A binder to this site on a TPR repeat family protein from Rickettsia felis faces a problem of mixed chemistry. The largely helical surface sets aspartates and glutamate beside lysines, with nonpolar side chains close by. Covering the nonpolar groups is favorable, but any charge that loses its water in the process needs a polar partner in return.

The target sequence is: MIKYLRFLFAAFLSIIAPISKAEINSNTVSYIDYVDEANKLYKSGQYSLALEAVNKAIHLDSDNSLLYNLKGIILCRSDHANLGLEAFNKAIELNPNDLSFYSNKGMALAQLGKYDLALEVINKALELDPKNSDAQRVKRLLIQKLGN

The starting binder is an antibody Fv: VH: DVQLQESGPSLVKPSQTLSLTCSVTGDSNSLGGWSWIRKFPGNRLEYMGYVDYRGKPYYNPSLKSRISITRDTSKNQYYLDLNSVTTEDTATYYCANRALTYWGQGTLVTVSA VL: DIVLTQSPATLSVTPGNSVSLSCRASQSVDDYLHWYQQKSHESPRLLIKFANKLESGIPSRFSGSGSGTDFTLSINSVETEDFGMYFCQQRKSDPLTFGGGTKLEIK

A model of the two together, with the target as the first chain:
């Protein structure tokens, strides 16, 4: 028992030292290849495979808000806007200052027919950058939908 | 879809800085960033480094003190600077995306007195 | 750095025959190994990614196998357009490294 605990502790210390050197090497390239694969699959309309590839990228770099935004886009284009909304919410959680995440969330809500909620999200984006032309355009479209 | 084109001098003197530009056109703002690769006489390929989507570089340790990779996203251009060149830096230089799935046509740079 | 050793250095083949090219890594790269083709006066072209996944637009006569340290690129029924250089590349850790290449030439 004690010799196994000492072995585990020694192995842990050995792992910590090489991990701090190897951390840069193990994370830097692999998720990029899955992002490239996901983009190609998405452009060819193979959304199920694109989703699988972006999930592999997320597994390798789970704190990268842009990967969740990509996942949300794929899900919305494959008619899974509810799941897309969850992915955009995760992107916003990781980086609350990126306007594109709010614009994409608004578009997902609009795809679900939730125009009031979409307008709230777009107004939030415009609080961050009142001059953003894409968000203003989306806001005008939402107001048109609500006014009829 | 993505097209890359290297530009810069074809002849550089020893001890000078080799400076190349990569111009990117088409439908790609890669999350991964952009890379530089060179091919020496004799067909040996060397990965030189990249600049990522945040503008942070990675450099091959073999080049670390001499290399700089930067970007101008407003022009969609990426730059390689290699300082203190010698004749051993004679190679064909390629820019590519970081996944190395899109490559420029390459530009031969000769380092000669 | 992870060293990739390709063999043979040169492979002569008559069109219509099949060949296998070897790539050995100095340490495990799992399946993070890609294969490139480079013909004279052209840029490298990706053939196989992740050891065995054929890139879009690449003929099905190309295939890859292996994992860890030993990898093989196979070309079934070589065509005249297939002659040129072939490189393996590991993508497990920085710096990315290439093998020394195999020249495929007409017999």
């Amino acid at each position: 028992m004690i010799k196994y605990l000492r072995f585990l502790f020694a192995a842990f210390l050995s792992i910590i030292a090489p991990i701090s050197k190897a951390e840069i090497n193990s994370n830097t390239v692999s998720y990029i290849d899955y992002v490239d694969e996901a983009n190609k699959l998405y452009k060819s309309g193979q959304y199920s495979l694109a989703l699988e590839a972006v999930n592999k990228a997320i597994h390798l770099d789970s704190d990268n808000s842009l990967l969740y935004n990509l996942k949300g886009i794929i899900l919305c284009r494959s008619d899974h806007a509810n799941l897309g909304l969850e992915a955009f919410n995760k992107a916003i959680e990781l980086n609350p200052n990126d306007l594109s995440f709010y614009s994409n969330k608004g578009m997902a809500l609009a795809q679900l027919g939730k125009y009031d909620l979409a307008l709230e999200v777009i107004n939030k984006a415009l609080e961050l950058d009142p001059k953003n032309s894409d968000a203003q355009r989306v806001k005008r479209l939402l107001i048109q939908k609500l006014g009829n | 879809d993505v097209q890359l084109q290297e530009s810069g001098p074809s002849l550089v003197k020893p001890s000078q800085t080799l400076s190349l530009t990569c111009s990117v056109t088409g439908d790609s703002n890669s999350l991964g960033g952009w890379s530089w690769i060179r091919k020496f006489p004799g067909n040996r390929l060397e990965y030189m480094g990249y600049v990522d989507y945040r503008g942070k570089p990675y450099y091959n340790p073999s080049l670390k003190s001499r290399i700089s990779i930067t970007r101008d996203t407003s022009k969609n251009q990426y730059y390689l600077d290699l300082n203190s060149v010698t004749t051993e830096d004679t190679a064909t230089y390629y820019c590519a995306n970081r996944a190395l799935t899109y490559w420029g046509q390459g530009t031969l740079v000769t380092v000669s007195a | 750095d992870i060293v990739l050793t390709q063999s043979p250095a040169t492979l002569s083949v008559t069109p219509g025959n099949s060949v296998s090219l070897s790539c050995r890594a100095s340490q495990s790269v799992d399946d993070y190994l890609h294969w490139y083709q480079q013909k004279s006066h052209e840029s490298p072209r990706l053939l196989i990614k992740f050891a065995n996944k054929l890139e879009s637009g690449i003929p099905s006569r190309f295939s890859g196998s292996g994992s860890g340290t030993d990898f093989t690129l196979s070309i079934n029924s070589v065509e005249t357009e297939d002659f040129g250089m072939y490189f393996c590349q590991q993508r497990k850790s920085d710096p990315l490294t290439f093998g020394g290449g195999t020249k495929l030439e007409i017999k």

Residues are numbered sequentially along each chain, without an antibody numbering scheme. Every structure and outcome here comes from computation, and none from experiment. Each trial is compared with the reference, the best design up to that point.

Trial 1 changes heavy-chain threonine 101 to serine, and predicted affinity increases. In CDR-H3, the threonine rests against target Asp36 and hydrogen bonds to it. Serine keeps that bond and adds one to target Lys40, perhaps because losing the methyl group frees the hydroxyl to sit between them. Light-chain Lys49 is no longer close to the like charge of target Lys40, although light-chain Glu55 now approaches that of target Asp36. The serine is carried forward.

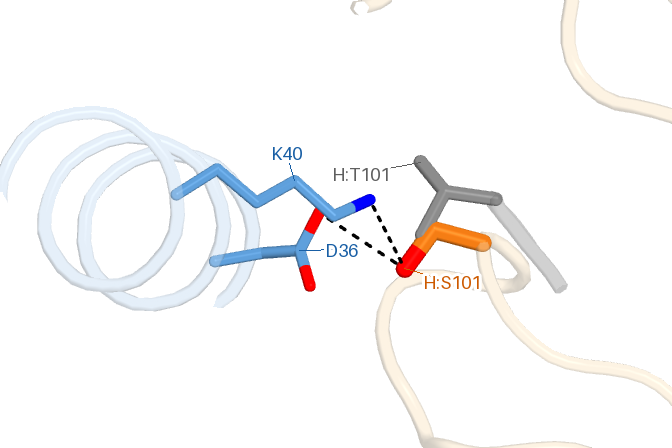
Heavy-chain threonine 101 to serine is shown beside target Asp36 and Lys40, with the old side chain gray, the new one orange and the target residues blue. These views use one predicted model apiece and draw its polar contacts as dashes; the description keeps to bonds found in a majority of the models.

Trial 2 combines heavy-chain glycine 32 to serine, heavy-chain serine 101 to threonine and light-chain phenylalanine 50 to leucine. The variant ranks far lower. It has no reliable placement on the target, so only the old contacts offer clues. The CDR-L2 phenylalanine lies against target Asp33 and Tyr34, and the CDR-H1 glycine grazes target Ile32. Losing a flat ring may add to the cost of undoing the first edit, but the effects cannot be separated.

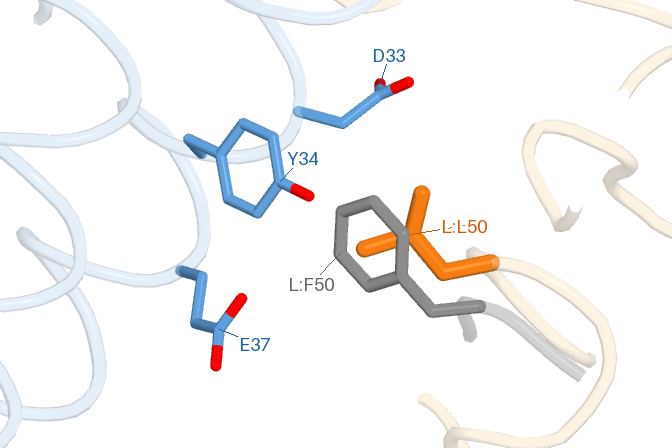
Light-chain phenylalanine 50 to leucine is shown with target Asp33, Tyr34 and Glu37.

Trial 3 changes heavy-chain aspartate 27 to glutamate, light-chain histidine 34 to tyrosine and light-chain leucine 96 to phenylalanine. Predicted binding is greatly reduced. The glutamate preserves a salt bridge from CDR-H1 to target Lys43, and the CDR-L1 tyrosine adds a hydrogen bond to target Asp33. In CDR-L3, the phenylalanine loses the leucine's contact with target Val29. These modest changes do not explain so large a drop.

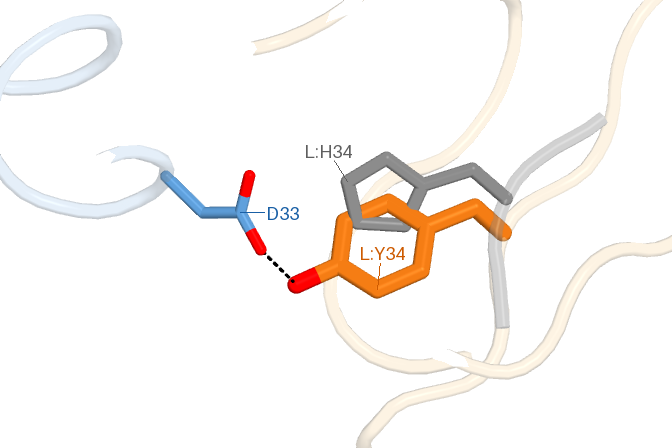
Light-chain histidine 34 to tyrosine is shown with target Asp33.

Trial 4 brings together heavy-chain leucine 31 to glycine, heavy-chain lysine 56 to serine and light-chain aspartate 94 to tryptophan. This design is predicted to bind much more weakly, and its position on the target is uncertain. In the reference, the CDR-H1 leucine covers target Val35, Leu66 and Leu70, whereas the other two residues make little or no contact. Glycine has no side chain to cover that nonpolar patch, making it a plausible but unproven cause.

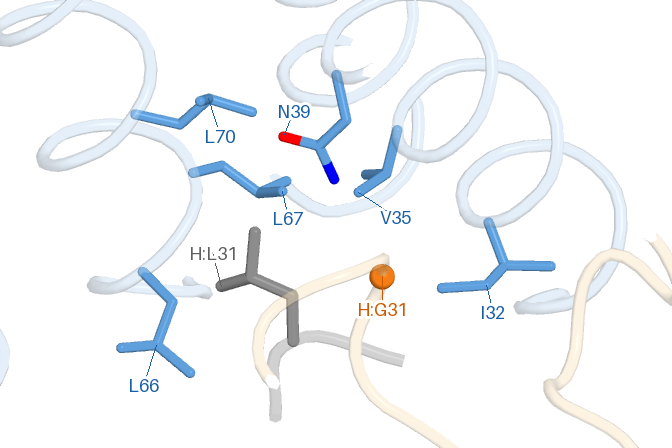
Heavy-chain leucine 31 to glycine is overlaid on the reference pose near target Val35, Leu66 and Leu70.

Trial 5 changes heavy-chain leucine 31 to glutamate, heavy-chain tyrosine 53 to methionine and light-chain arginine 91 to tryptophan. Predicted affinity decreases sharply, and no dependable complex emerges. Glutamate would put a charge on the same nonpolar patch, while methionine removes a CDR-H2 ring from target Asn64 and Leu66. Tryptophan cannot replace the CDR-L3 arginine's salt bridge to target Asp33. Any of these could contribute.

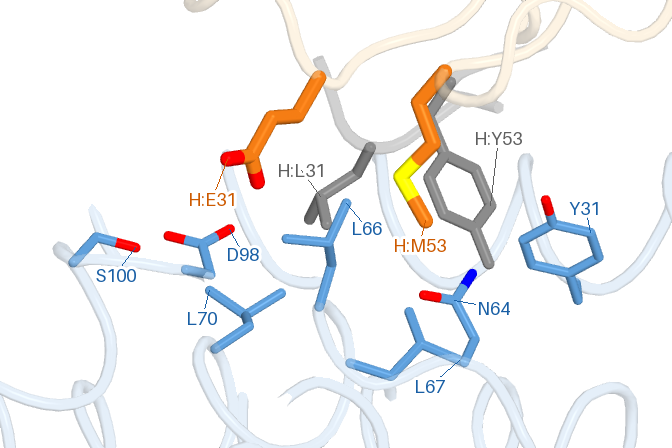
Heavy-chain leucine 31 to glutamate and tyrosine 53 to methionine are overlaid on the reference pose near target Asn64, Leu66 and Leu70.

Trial 6 changes heavy-chain serine 30 to isoleucine, light-chain phenylalanine 50 to tryptophan and light-chain aspartate 94 to asparagine. Predicted binding is improved. The broader tryptophan ring still covers target Asp33 and Tyr34 and also reaches Glu37. The asparagine hydrogen bonds to the backbone of target Ser26, where the aspartate only brushed target Val29. Heavy-chain position 30 makes no lasting contact in either form. The binder also shifts, letting heavy-chain Arg98 bond to target Ser30 and light-chain Lys92 meet target Val29. No single edit can take the credit, and all three enter the reference.

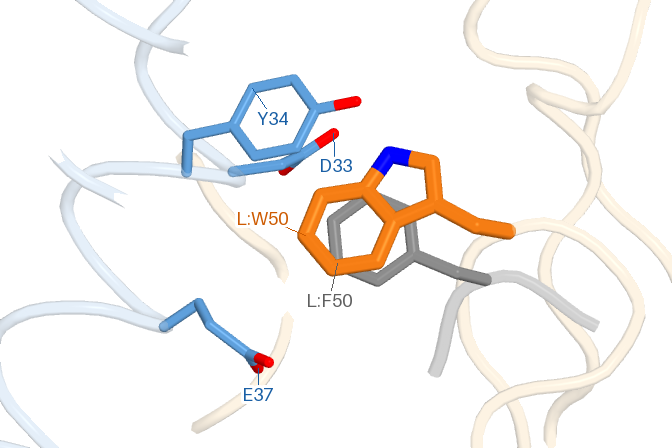
Light-chain phenylalanine 50 to tryptophan is shown with target Asp33, Tyr34 and Glu37.

Trial 7 combines heavy-chain arginine 98 to histidine, light-chain tyrosine 32 to leucine and light-chain lysine 49 to glycine. The set is predicted to impair binding severely. In CDR-H3, histidine touches target Val29 and Ile32 but lacks the arginine's hydrogen bond to Ser30. The CDR-L1 leucine rests on target Ser30 in place of Val29, and glycine removes the framework lysine's salt bridge to target Glu37. The lost polar pairings may be what matters.

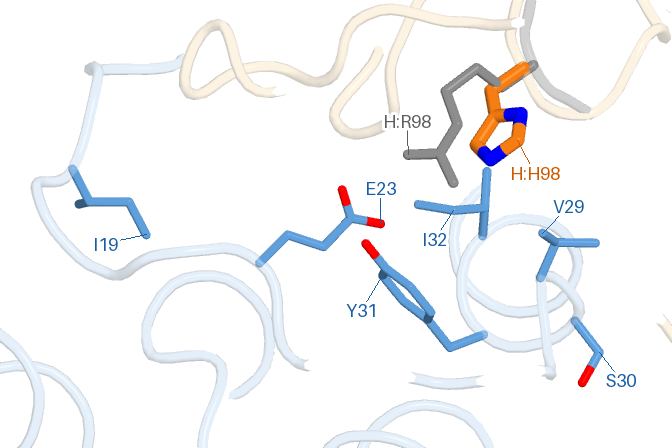
Heavy-chain arginine 98 to histidine is shown with target Val29, Ser30 and Ile32.

Trial 8 makes three heavy-chain edits: tyrosine 50 to alanine, aspartate 52 to glutamate and alanine 99 to valine. The result ranks much lower. In CDR-H2, a glancing contact with target Ile24 disappears, and the new glutamate comes near the like charge of target Glu23. In CDR-H3, valine extends the alanine's contact with target Asp36 to Ile32 and Asp33. However, the binder moves, and heavy-chain Arg98 and Ser101 lose their hydrogen bonds to the target. Added bulk may be displacing these polar neighbors.

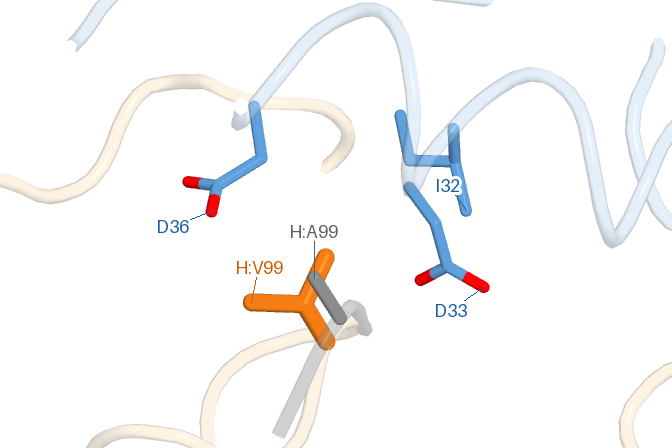
Heavy-chain alanine 99 to valine is shown with target Ile32, Asp33 and Asp36.

Trial 9 changes only heavy-chain arginine 98 to lysine, and predicted affinity decreases greatly. Lysine loses the hydrogen bond to target Ser30 and merely skims Ile24 and Ile32 as the binder repositions. Since the charge is conserved, the likely requirement is arginine's flat guanidinium group, which offers both hydrogen bond donors and a surface for packing.

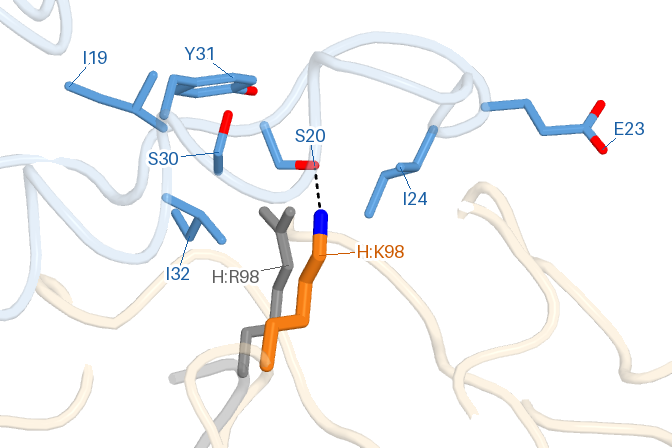
Heavy-chain arginine 98 to lysine is shown with target Ile24, Ser30 and Ile32.

Trial 10 changes glycine 32 to asparagine, tyrosine 53 to asparagine and tyrosine 58 to glutamate, all in the heavy chain. The variant is predicted to bind more tightly. Heavy-chain Asn32 grazes target Ile32 as glycine did, and heavy-chain position 58 still has no stable contact. Heavy-chain Asn53 trades the tyrosine's packing against target Pro18 and Leu66 for faint contact with Tyr31 and Leu66. A shift brings heavy-chain Asn29 against target Asn39 and breaks the salt bridge between heavy-chain Asp27 and target Lys43. The contacts do not clearly explain the gain. This variant becomes the reference.

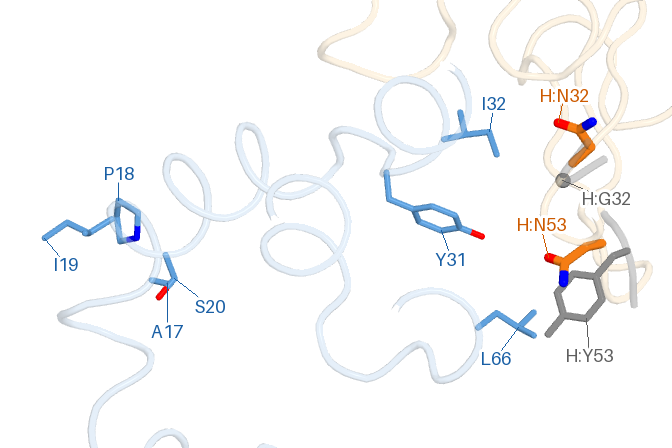
Heavy-chain tyrosine 53 to asparagine and glycine 32 to asparagine are shown with target Pro18, Tyr31, Ile32 and Leu66.

Trial 11 changes light-chain tryptophan 50 to tyrosine. Predicted binding is sharply reduced, leaving no trustworthy pose. Tyrosine may fail to span target Asp33, Tyr34 and Glu37 as tryptophan does. Phenylalanine supports a pose in earlier designs, however, so the added hydroxyl or the changed surroundings may matter as well as ring size.

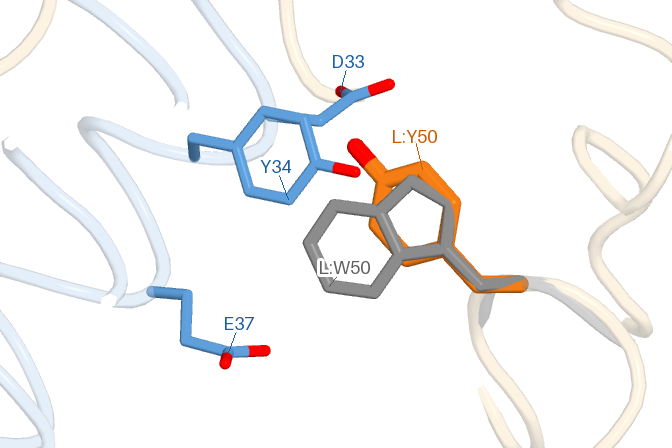
Light-chain tryptophan 50 to tyrosine is overlaid on the reference pose near target Asp33, Tyr34 and Glu37.

Trial 12 combines heavy-chain asparagine 53 to leucine, light-chain tyrosine 32 to glycine and light-chain lysine 92 to threonine. It ranks far lower and cannot be placed reliably. Glycine removes the ring that covers target Val29. The asparagine makes only faint contacts, and the CDR-L3 lysine is linked to target Thr28 by a backbone hydrogen bond. The missing ring is thus the simplest suspect, though it is not tested alone.

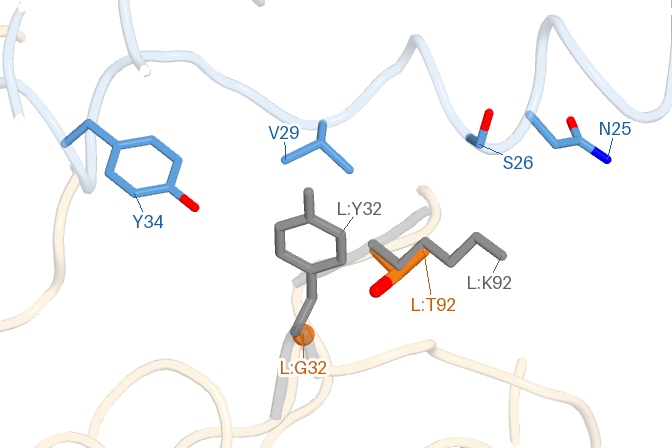
Light-chain lysine 92 to threonine and tyrosine 32 to glycine are overlaid on the reference pose near target Ser26, Val29 and Tyr34.

Trial 13, heavy-chain alanine 99 to tyrosine, is predicted to impair binding greatly. The alanine's methyl group sits directly against target Asp36, and with tyrosine there is no convincing complex. Together with the valine variant, this suggests that the position has little room to spare.

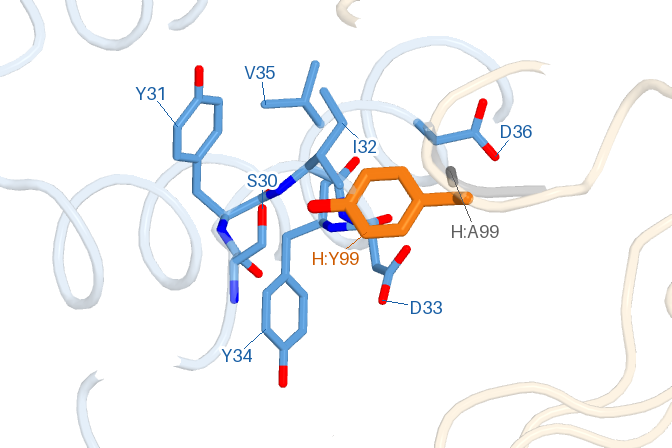
Heavy-chain alanine 99 to tyrosine is overlaid on the reference pose near target Ile32, Asp33 and Asp36.

Trial 14 changes heavy-chain leucine 31 to tryptophan, heavy-chain serine 101 to glycine and light-chain tryptophan 50 to arginine. Predicted affinity decreases steeply, and the pose is unresolved. The new tryptophan may crowd target Val35 and Leu66, and glycine lacks the hydroxyl that bonds to target Asp36 and Lys40. Arginine could in principle pair with target Asp33 or Glu37, but it does not rescue this combination.

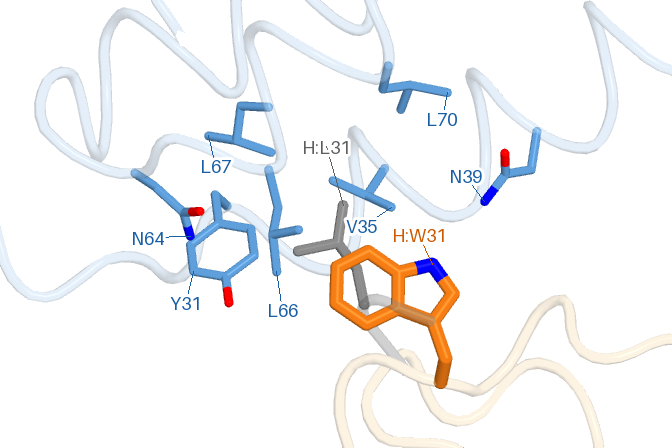
Heavy-chain leucine 31 to tryptophan is overlaid on the reference pose near target Val35, Leu66 and Leu70.

Trial 15 changes heavy-chain asparagine 97 to methionine, light-chain tyrosine 32 to lysine and light-chain lysine 92 to histidine. The design is predicted to bind far more weakly. Methionine loses a CDR-H3 hydrogen bond to target Asp36. The light-chain edits exchange contacts with target Val29 and Thr28 for marginal ones with Tyr34 and Asn27. The binder shifts and gains CDR-H2 contacts, including a salt bridge from heavy-chain Arg54 to target Asp61, but loses hydrogen bonds to target Ser30 and Asn39. The new contacts apparently do not repay the losses.

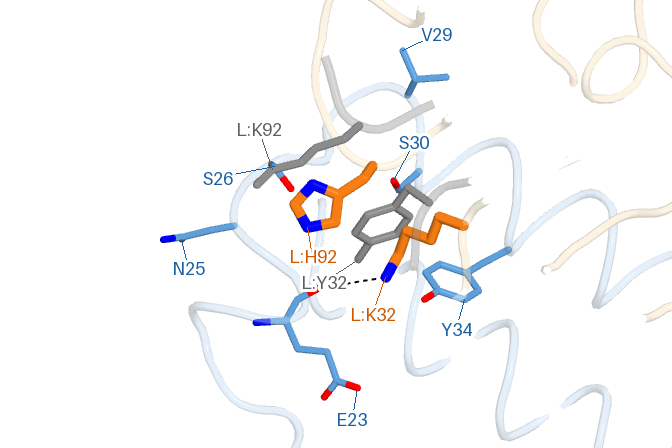
Light-chain lysine 92 to histidine and tyrosine 32 to lysine are shown with target Ser26, Val29 and Tyr34.

The best design is that of trial 10, which also carries the edits of trials 1 and 6. It ranks far higher than the start, and its interface is predicted with confidence.

Its sequence is: VH: DVQLQESGPSLVKPSQTLSLTCSVTGDSNILNGWSWIRKFPGNRLEYMGYVDNRGKPEYNPSLKSRISITRDTSKNQYYLDLNSVTTEDTATYYCANRALSYWGQGTLVTVSA VL: DIVLTQSPATLSVTPGNSVSLSCRASQSVDDYLHWYQQKSHESPRLLIKWANKLESGIPSRFSGSGSGTDFTLSINSVETEDFGMYFCQQRKSNPLTFGGGTKLEIK

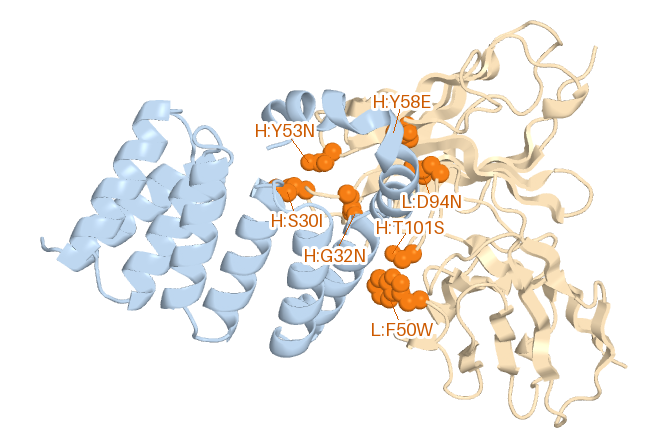
The whole final complex is shown with the target pale blue, the binder pale orange and the side chains that differ from the start as orange spheres.

The predictions favor a closely fitted CDR-H3 around target Asp36, with small heavy-chain Ala99 against it and heavy-chain Asn97 and Ser101 supplying hydrogen bonds. They also favor heavy-chain Arg98 at target Ser30 and Ile32, and the broad ring of light-chain Trp50 across target Asp33, Tyr34 and Glu37. Single edits support all of these choices except the asparagine.

Evidence from combined edits points to nonpolar cover from heavy-chain Leu31 over target Val35 and Leu66, and from light-chain Tyr32 over target Val29. In the modelled complex, light-chain Arg91, Lys49 and Glu55 supply opposite charges to target Asp33, Glu37 and Lys40, respectively. The predictions disfavor bulk at heavy-chain position 99, stripping the nonpolar cover, and giving up the central hydrogen bonds for contacts elsewhere. Even conservative replacements, lysine for heavy-chain Arg98 or tyrosine for light-chain Trp50, are expected to weaken binding greatly.